Client: My target is the damage-inducible protein DinB, possibly just one domain of it: MKPHFAMMAGYNAWCNERVYDAAAQLSDADYRADRGAFFKSVHGTLNHLLATDRIWLKRFTAQGEAPNRLDAVLFENFDDLRDARRKEDERIVAYIEGLSEADLAGRIRYKTITNPAEIEQPLAPALIHLFNHQTHHRGQVHCLLTGFGLDAPALDLILFQRQTGMGLA

My starting design is an 80-residue minibinder: QSREEIEADFERQLDDNNEAQSAFMERSYADFQARVRAEGGSPEATARLEAQFFELTEITTDGFFAIEAQIWRAYRRALS

In silico complex, binder last:
């Protein structure tokens, strides 16, 4: 299991760099424009992605900052959000690198606001959800970037694999 | 229908959806382990069954994202 998650952590960071590089070309008005995406705009979708990753990483590690609201805008400024995204991607990579196969076969425990009793669940499915959630919403950002007439970046997993050798063994 | 009640309902529905997903994934993981045991735990069977487990969880995650989207729409409508 660990080689798969190491690949997905690297792929996530590689995708986010490409998506944020393209989003940096937008005017502030276009970055914030409601274009009917599920989280409305590029700004809204990128904030949602970081917010949910921080919630999950706090569940995995019992450490870090997480928003109290799932609809929180963490950063209004694009450069602040980009810096925070890079730090979170590094934190995800480091977290995966520190896992053993025994950890991945194990469970995590945490509490939510609505359930004061401790929630316990398998770790590996939760990691699958985190990376799938990222890919899902990055697809929405890619669509928005194309709609603004940008050359939206290629995000194909196979492109990352060929470039790095990860997941090709 | 105070704002606090709307927010509490929203958080409860998201937690219920997350719990449903966790329960499904837990059953799927247990089934995967049982299938590995039934095939004698060979490295080849384990690798094949592991790949099938990852594929199943990817497919079903989209279903839970669709339910999450419905919960978000209801929340936004209630606040409007």
């Amino acid at each position: 299991m660990k080689p798969h998650f190491a690949m997905m952590a690297g792929y996530n960071a590689w995708c986010n760099e490409r998506v944020y590089d393209a989003a940096a070309q937008l005017s502030d008005a276009d970055y914030r424009a409601d274009r009917g995406a599920f989280f409305k705009s590029v700004h809204g979708t990128l904030n949602h992605l970081l917010a949910t990753d921080r919630i999950w990483l706090k569940r995995f590690t019992a450490q870090g900052e997480a928003p109290n609201r799932l609809d929180a805008v963490l950063f209004e400024n694009f450069d602040d959000l980009r810096d925070a995204r890079r730090k979170e991607d590094e934190r995800i990579v480091a977290y995966i690198e520190g896992l053993s196969e025994a950890d991945l076969a194990g469970r995590i425990r945490y509490k939510t606001i609505t359930n004061p009793a401790e929630i316990e669940q398998p770790l590996a499915p939760a990691l699958i959800h985190l990376f799938n959630h990222q890919t899902h919403h990055r697809g929405q950002v890619h669509c928005l970037l194309t709609g603004f007439g940008l050359d939206a970046p290629a995000l194909d997993l196979i492109l990352f694999q060929r470039q790095t050798g990860m997941g090709l063994a | 229908q105070s704002r606090e009640e709307i927010e509490a309902d929203f958080e409860r529905q998201l937690d219920d959806n997350n719990e449903a997903q966790s329960a499904f994934m837990e059953r799927s993981y247990a089934d995967f382990q049982a299938r590995v045991r039934a095939e004698g735990g060979s490295p080849e069977a384990t690798a094949r069954l592991e790949a099938q487990f990852f594929e199943l969880t990817e497919i079903t995650t989209d279903g839970f994202f669709a339910i999450e989207a419905q919960i978000w729409r209801a929340y936004r409508r209630a606040l409007s």

What is the site like?

Consultant: It is mostly helical and rich in histidine, bordered by loops and strands. Every structure and binding effect here is inferred by computation, not observed. The starting design has no reliable pose.

Client: Say we engineer N18E/E58Q into the binder, where neither Asn18 nor Glu58 has an established contact. Gain, loss, or no real change?

Consultant: A large predicted gain, making this the baseline. Glu18 forms a salt bridge with target Arg59, and Gln58 a backbone hydrogen bond with target Asn132. Either mutation could be responsible.

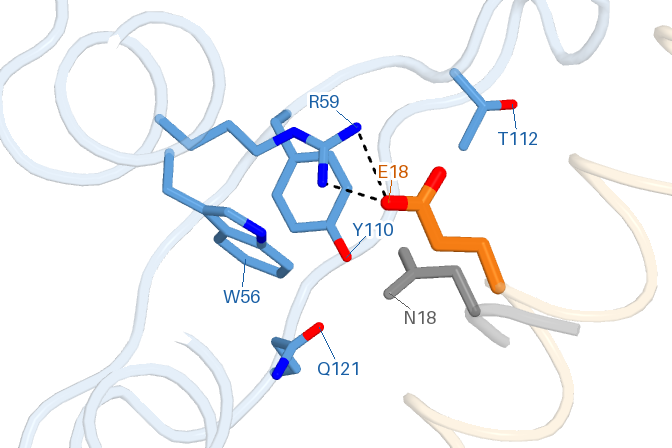
N18E near target Trp56, Arg59 and Tyr110, with the old side chain gray, the new orange and target residues blue. In every panel, a dashed line is a polar contact in that particular model; the description keeps to bonds found in a majority of the models.

Client: Glu18 pairs with target Arg59, and Phe65 rests against target His129, Asn132, His133 and His136. Before I order E18K/F65V, does it hurt?

Consultant: Yes, predicted binding suffers badly, and no dependable pose remains. Lysine may repel the arginine, while valine probably covers too little of the histidine patch.

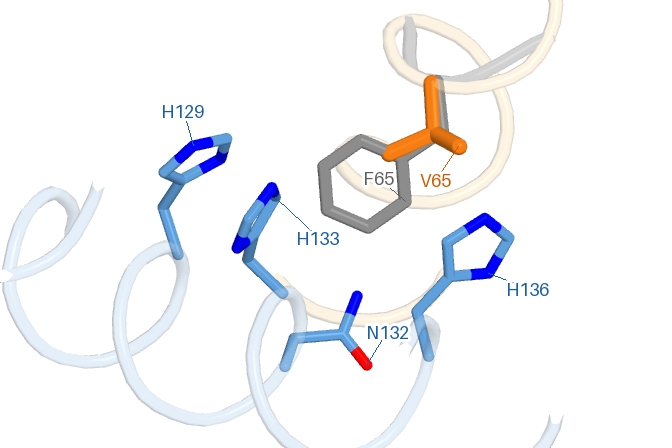
F65V beside target His129, Asn132, His133 and His136.

Client: Take E7Q/E68G. Glu7 forms a salt bridge with target Arg69, and Glu68 grazes target Phe38 and Leu70. Stronger or weaker?

Consultant: Much weaker in the prediction, with no settled pose. Glutamine removes the charge and glycine may loosen the second helix, but their effects can't be separated.

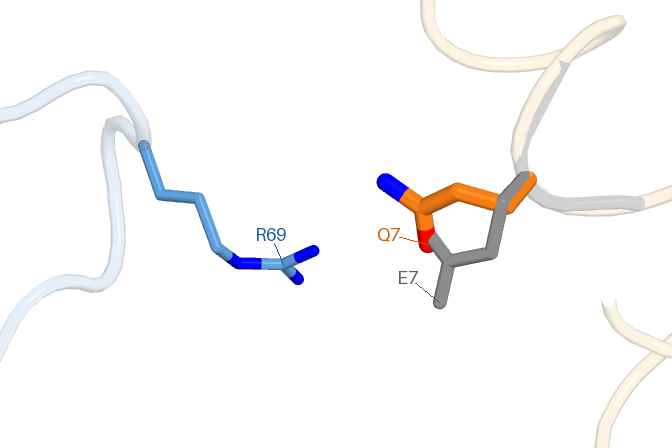
E7Q beside target Arg69.

Client: Asp15 hydrogen-bonds to the target's Thr112–Thr114 loop, and Phe53 contacts target Met1, Pro125 and Ile128. Characterise D15Q/F53A.

Consultant: Severely impaired predicted binding, and the placement becomes uncertain. Glutamine may fit the loop poorly, and alanine may leave a hydrophobic gap.

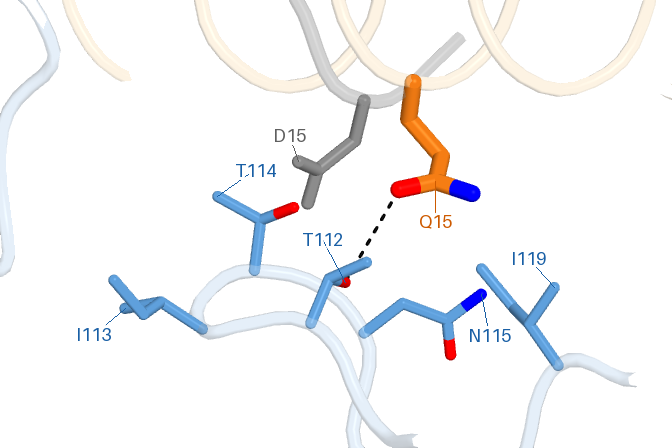
D15Q near target Thr112, Ile113 and Thr114.

Client: Glu26 pairs with target Arg107 and leans on target Pro122. If we make E26I, do we gain, lose or stay level?

Consultant: A large computed loss. Ile26 lies against target Gln121 and Pro122, but the salt bridge is gone and binder Asp15 loses part of its hold. Packing apparently can't replace this charge pair.

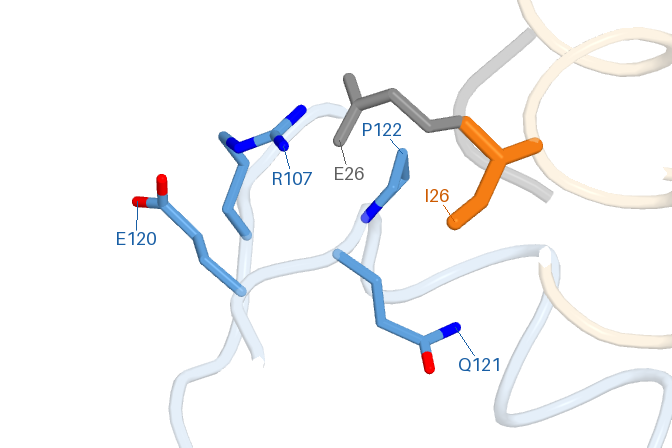
E26I near target Arg107, Gln121 and Pro122.

Client: F53K changes only the ring lying on target Met1, Pro125 and Ile128. Would it hurt?

Consultant: Yes, predicted binding drops sharply, leaving no credible pose. That nonpolar patch probably tolerates a charge poorly.

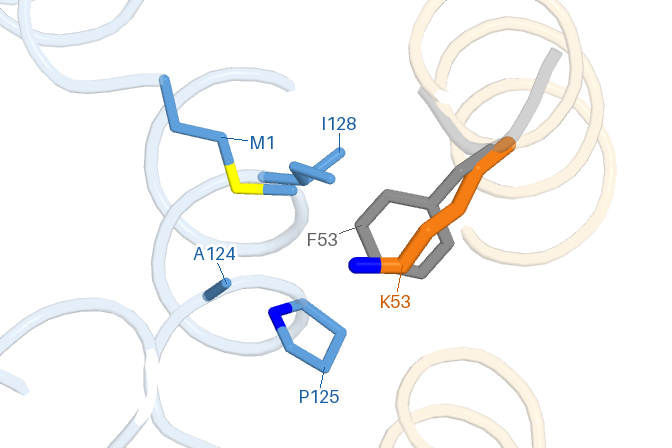
F53K near target Met1, Pro125 and Ile128.

Client: E18W replaces the partner of target Arg59. Is binding stronger or weaker?

Consultant: Predicted to be weaker. Trp18 meets target Trp56 and His129 and hydrogen-bonds to target Tyr110, yet these seemingly don't repay the lost salt bridge.

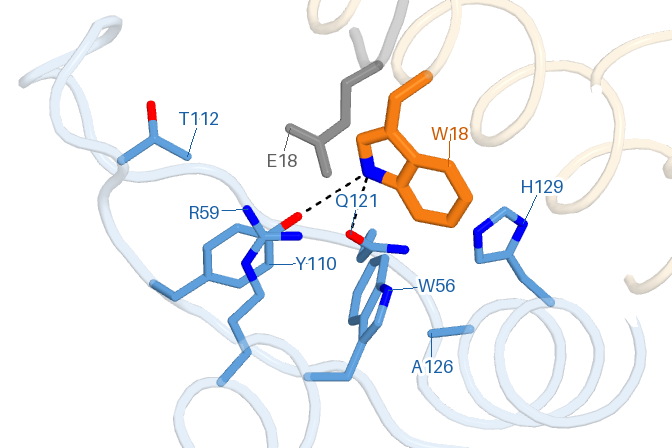
E18W among target Trp56, Arg59, Tyr110 and His129.

Client: How would you characterise E7K, at the residue pairing with target Arg69?

Consultant: Impaired binding, as modelled. Lys7 finds no lasting partner, and binder Tyr75 loses its hydrogen bond to that arginine. An acid likely suits this positive neighbour better.

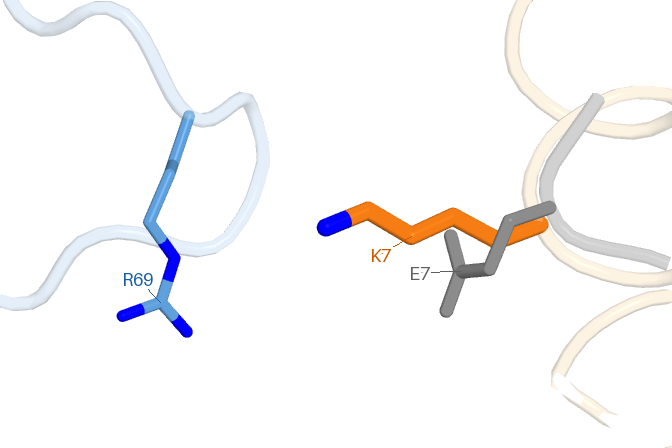
E7K beside target Arg69.

Client: Thr57 sits on target Pro125 and Ile128. Suppose we introduce T57M: gain, loss or neither?

Consultant: A predicted gain, giving a new baseline. Met57 touches the same residues, and its longer nonpolar chain plausibly fits them better, although binder Gln58 and Asp62 lose hydrogen bonds to target Asn132.

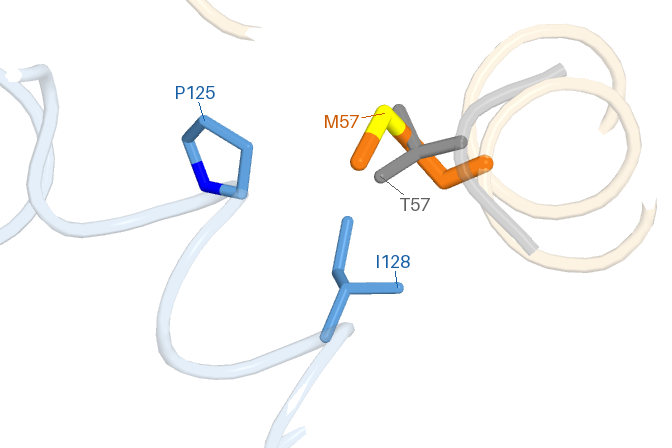
T57M beside target Pro125 and Ile128.

Client: Before D15E goes on the order sheet, does it hurt? Asp15 bonds to target Thr112, Thr114 and the loop's backbone.

Consultant: Yes, computed binding suffers. Glu15 only brushes target Thr114. Since the charge is unchanged, the loop probably needs aspartate's shorter reach.

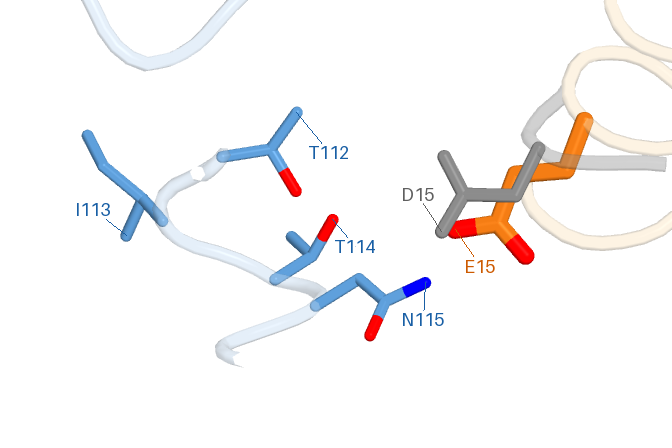
D15E near target Thr112, Ile113 and Thr114.

Client: Ser22 skims target Ile119 and Gln121, while Thr61 touches target His129 and hydrogen-bonds to target Asn132. Is S22V/T61L stronger or weaker?

Consultant: Neither; about equal in the prediction, so the baseline stays. Val22 sits closer against its neighbours, and Leu61 meets target Ile128, His129 and Asn132. That packing may offset polar contacts lost from binder positions 7, 15 and 61.

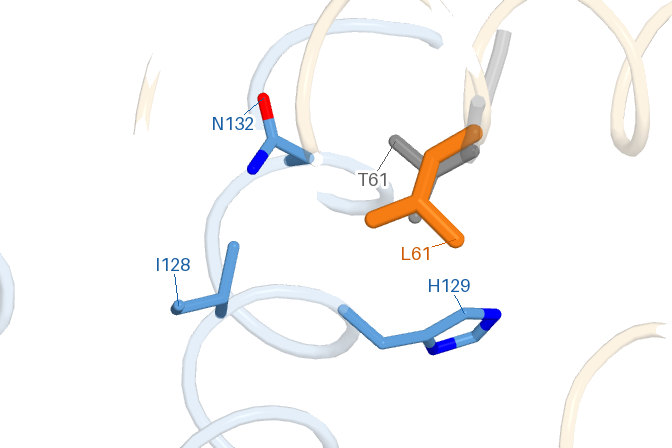
T61L near target Ile128, His129 and Asn132.

Client: Characterise Q21N/F65N. Gln21 hydrogen-bonds to target His129, and Phe65 covers the histidine patch.

Consultant: Predicted binding is greatly impaired. Asn21 scarcely reaches target His129, and Asn65 keeps only target His136. Both may be too short, though neither is tested alone.

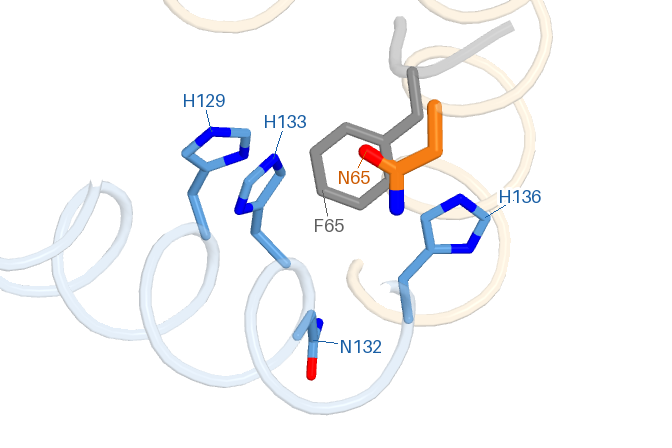
F65N beside target His129, Asn132, His133 and His136.

Client: Phe32 rests on target Met1, and Arg76 hydrogen-bonds to target Phe38's backbone. Say we build F32L/R76A: gain, loss or no change?

Consultant: A large predicted loss. Leu32 hardly touches the methionine, and Ala76 has no stable contact. Shrinking either could be the cause.

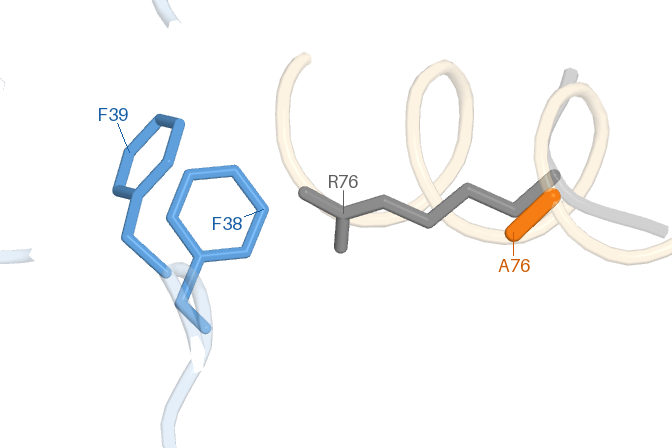
R76A near target Phe38 and Phe39.

Client: Does E11P/D15A hurt? Glu11 lightly touches target Ile113 and Thr114, in the loop Asp15 holds.

Consultant: Yes, modelled binding falls. Neither new residue keeps a steady contact. Alanine's side chain can't hydrogen-bond, and proline may distort the first helix.

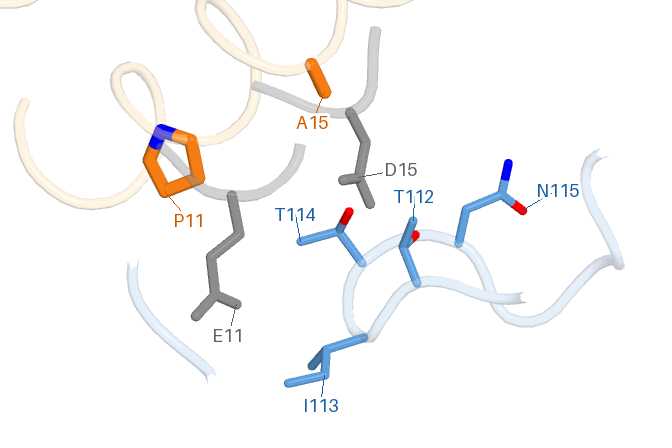
E11P/D15A near target Thr112, Ile113 and Thr114.

Client: Ala69 touches target Phe38, whose backbone Arg76 bonds to. Pick the word for A69D/R76F: stronger or weaker?

Consultant: Stronger, by prediction, and it becomes the baseline. Asp69 keeps the contact with target Phe38 and hydrogen-bonds to target His136 and Gln140. Phe76 settles against target Phe39 and Lys40. Polar pairing, aromatic packing or both may help.

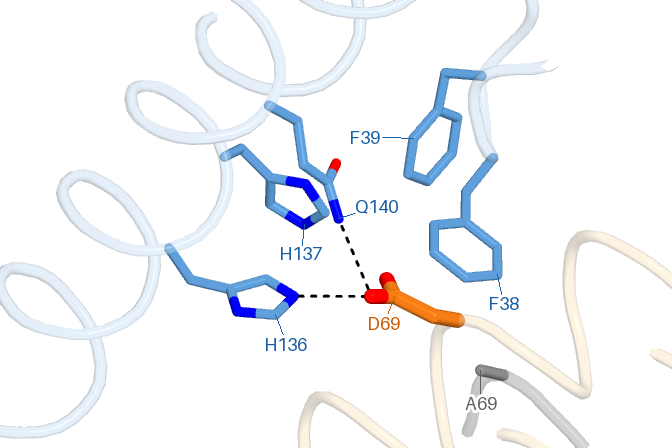
A69D near target Phe38, His136 and Gln140.

Client: Phe53 now contacts target Met1 and Ile128, and Asp69 bonds to target His136 and Gln140. What is the outcome of F53I/D69W?

Consultant: Impaired predicted binding. Ile53 only grazes target Met1, and Trp69 retains just target Phe38. Reduced packing and lost hydrogen bonds are both plausible causes.

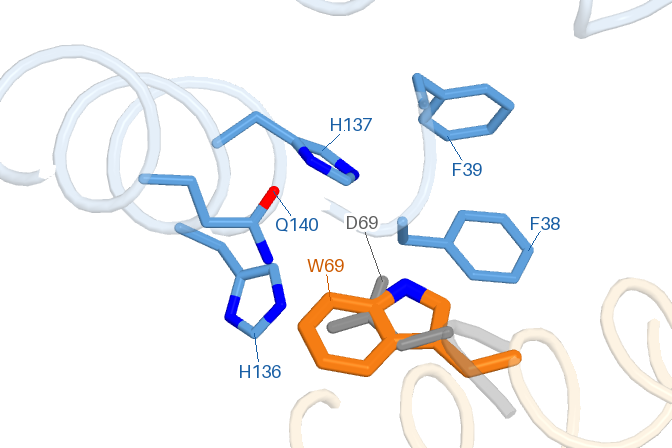
D69W near target Phe38, His136 and Gln140.

Client: Tyr75 contacts and hydrogen-bonds to target Asp71. With Y75F, is there a gain, a loss or no real change?

Consultant: A predicted loss. Phe75 makes only slight contact with that aspartate, suggesting that the hydroxyl holds the ring there.

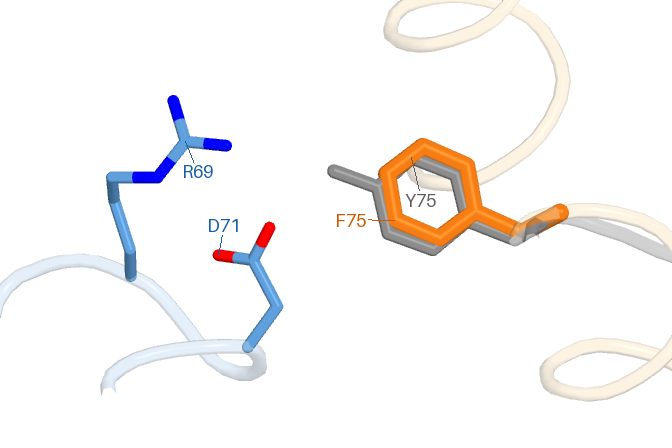
Y75F near target Arg69 and Asp71.

Client: Which design comes out best overall?

Consultant: The one from the A69D/R76F step, carrying N18E/T57M/E58Q/A69D/R76F. Its predicted binding is far better than the start's, and its interface is confidently modelled: QSREEIEADFERQLDDNEEAQSAFMERSYADFQARVRAEGGSPEATARLEAQFFELMQITTDGFFAIEDQIWRAYFRALS

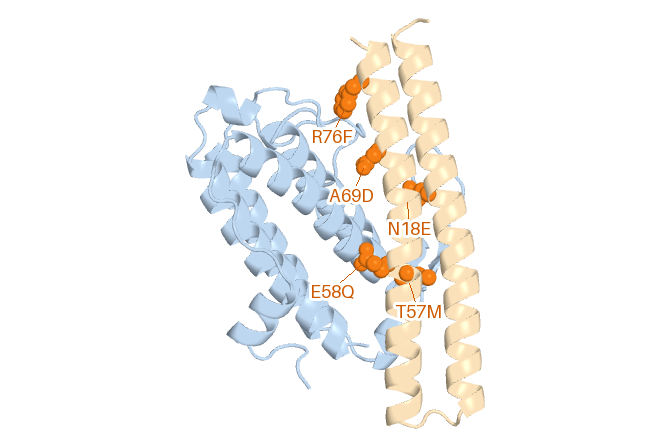
The final complex, with the target pale blue, the binder pale orange and side chains that differ from the start as orange spheres.

Client: So what does this target want from a binder?

Consultant: On the first helix, the predictions favor acids at 7, 18 and 26, facing target Arg69, Arg59 and Arg107, and a short aspartate at 15 for the Thr114 loop.

On the second, they favor hydrophobic Phe53 and Met57 by target Ile128, and Tyr75's hydroxyl at target Asp71. Binder Trp72, never varied, also lies against target Phe39, His48, Leu70 and Asp71.

Evidence from paired mutations is less certain, but supports binder Gln21 at target His129, Phe32 on target Met1, Phe65 over the histidines, Asp69 at target His136 and Gln140, and Phe76 against target Phe39 and Lys40.

The predictions argue against removing or reversing the first helix's acidic charges, lengthening Asp15, putting lysine at 53, shrinking the contacting aromatic residues, or trading well-placed polar contacts for bulk.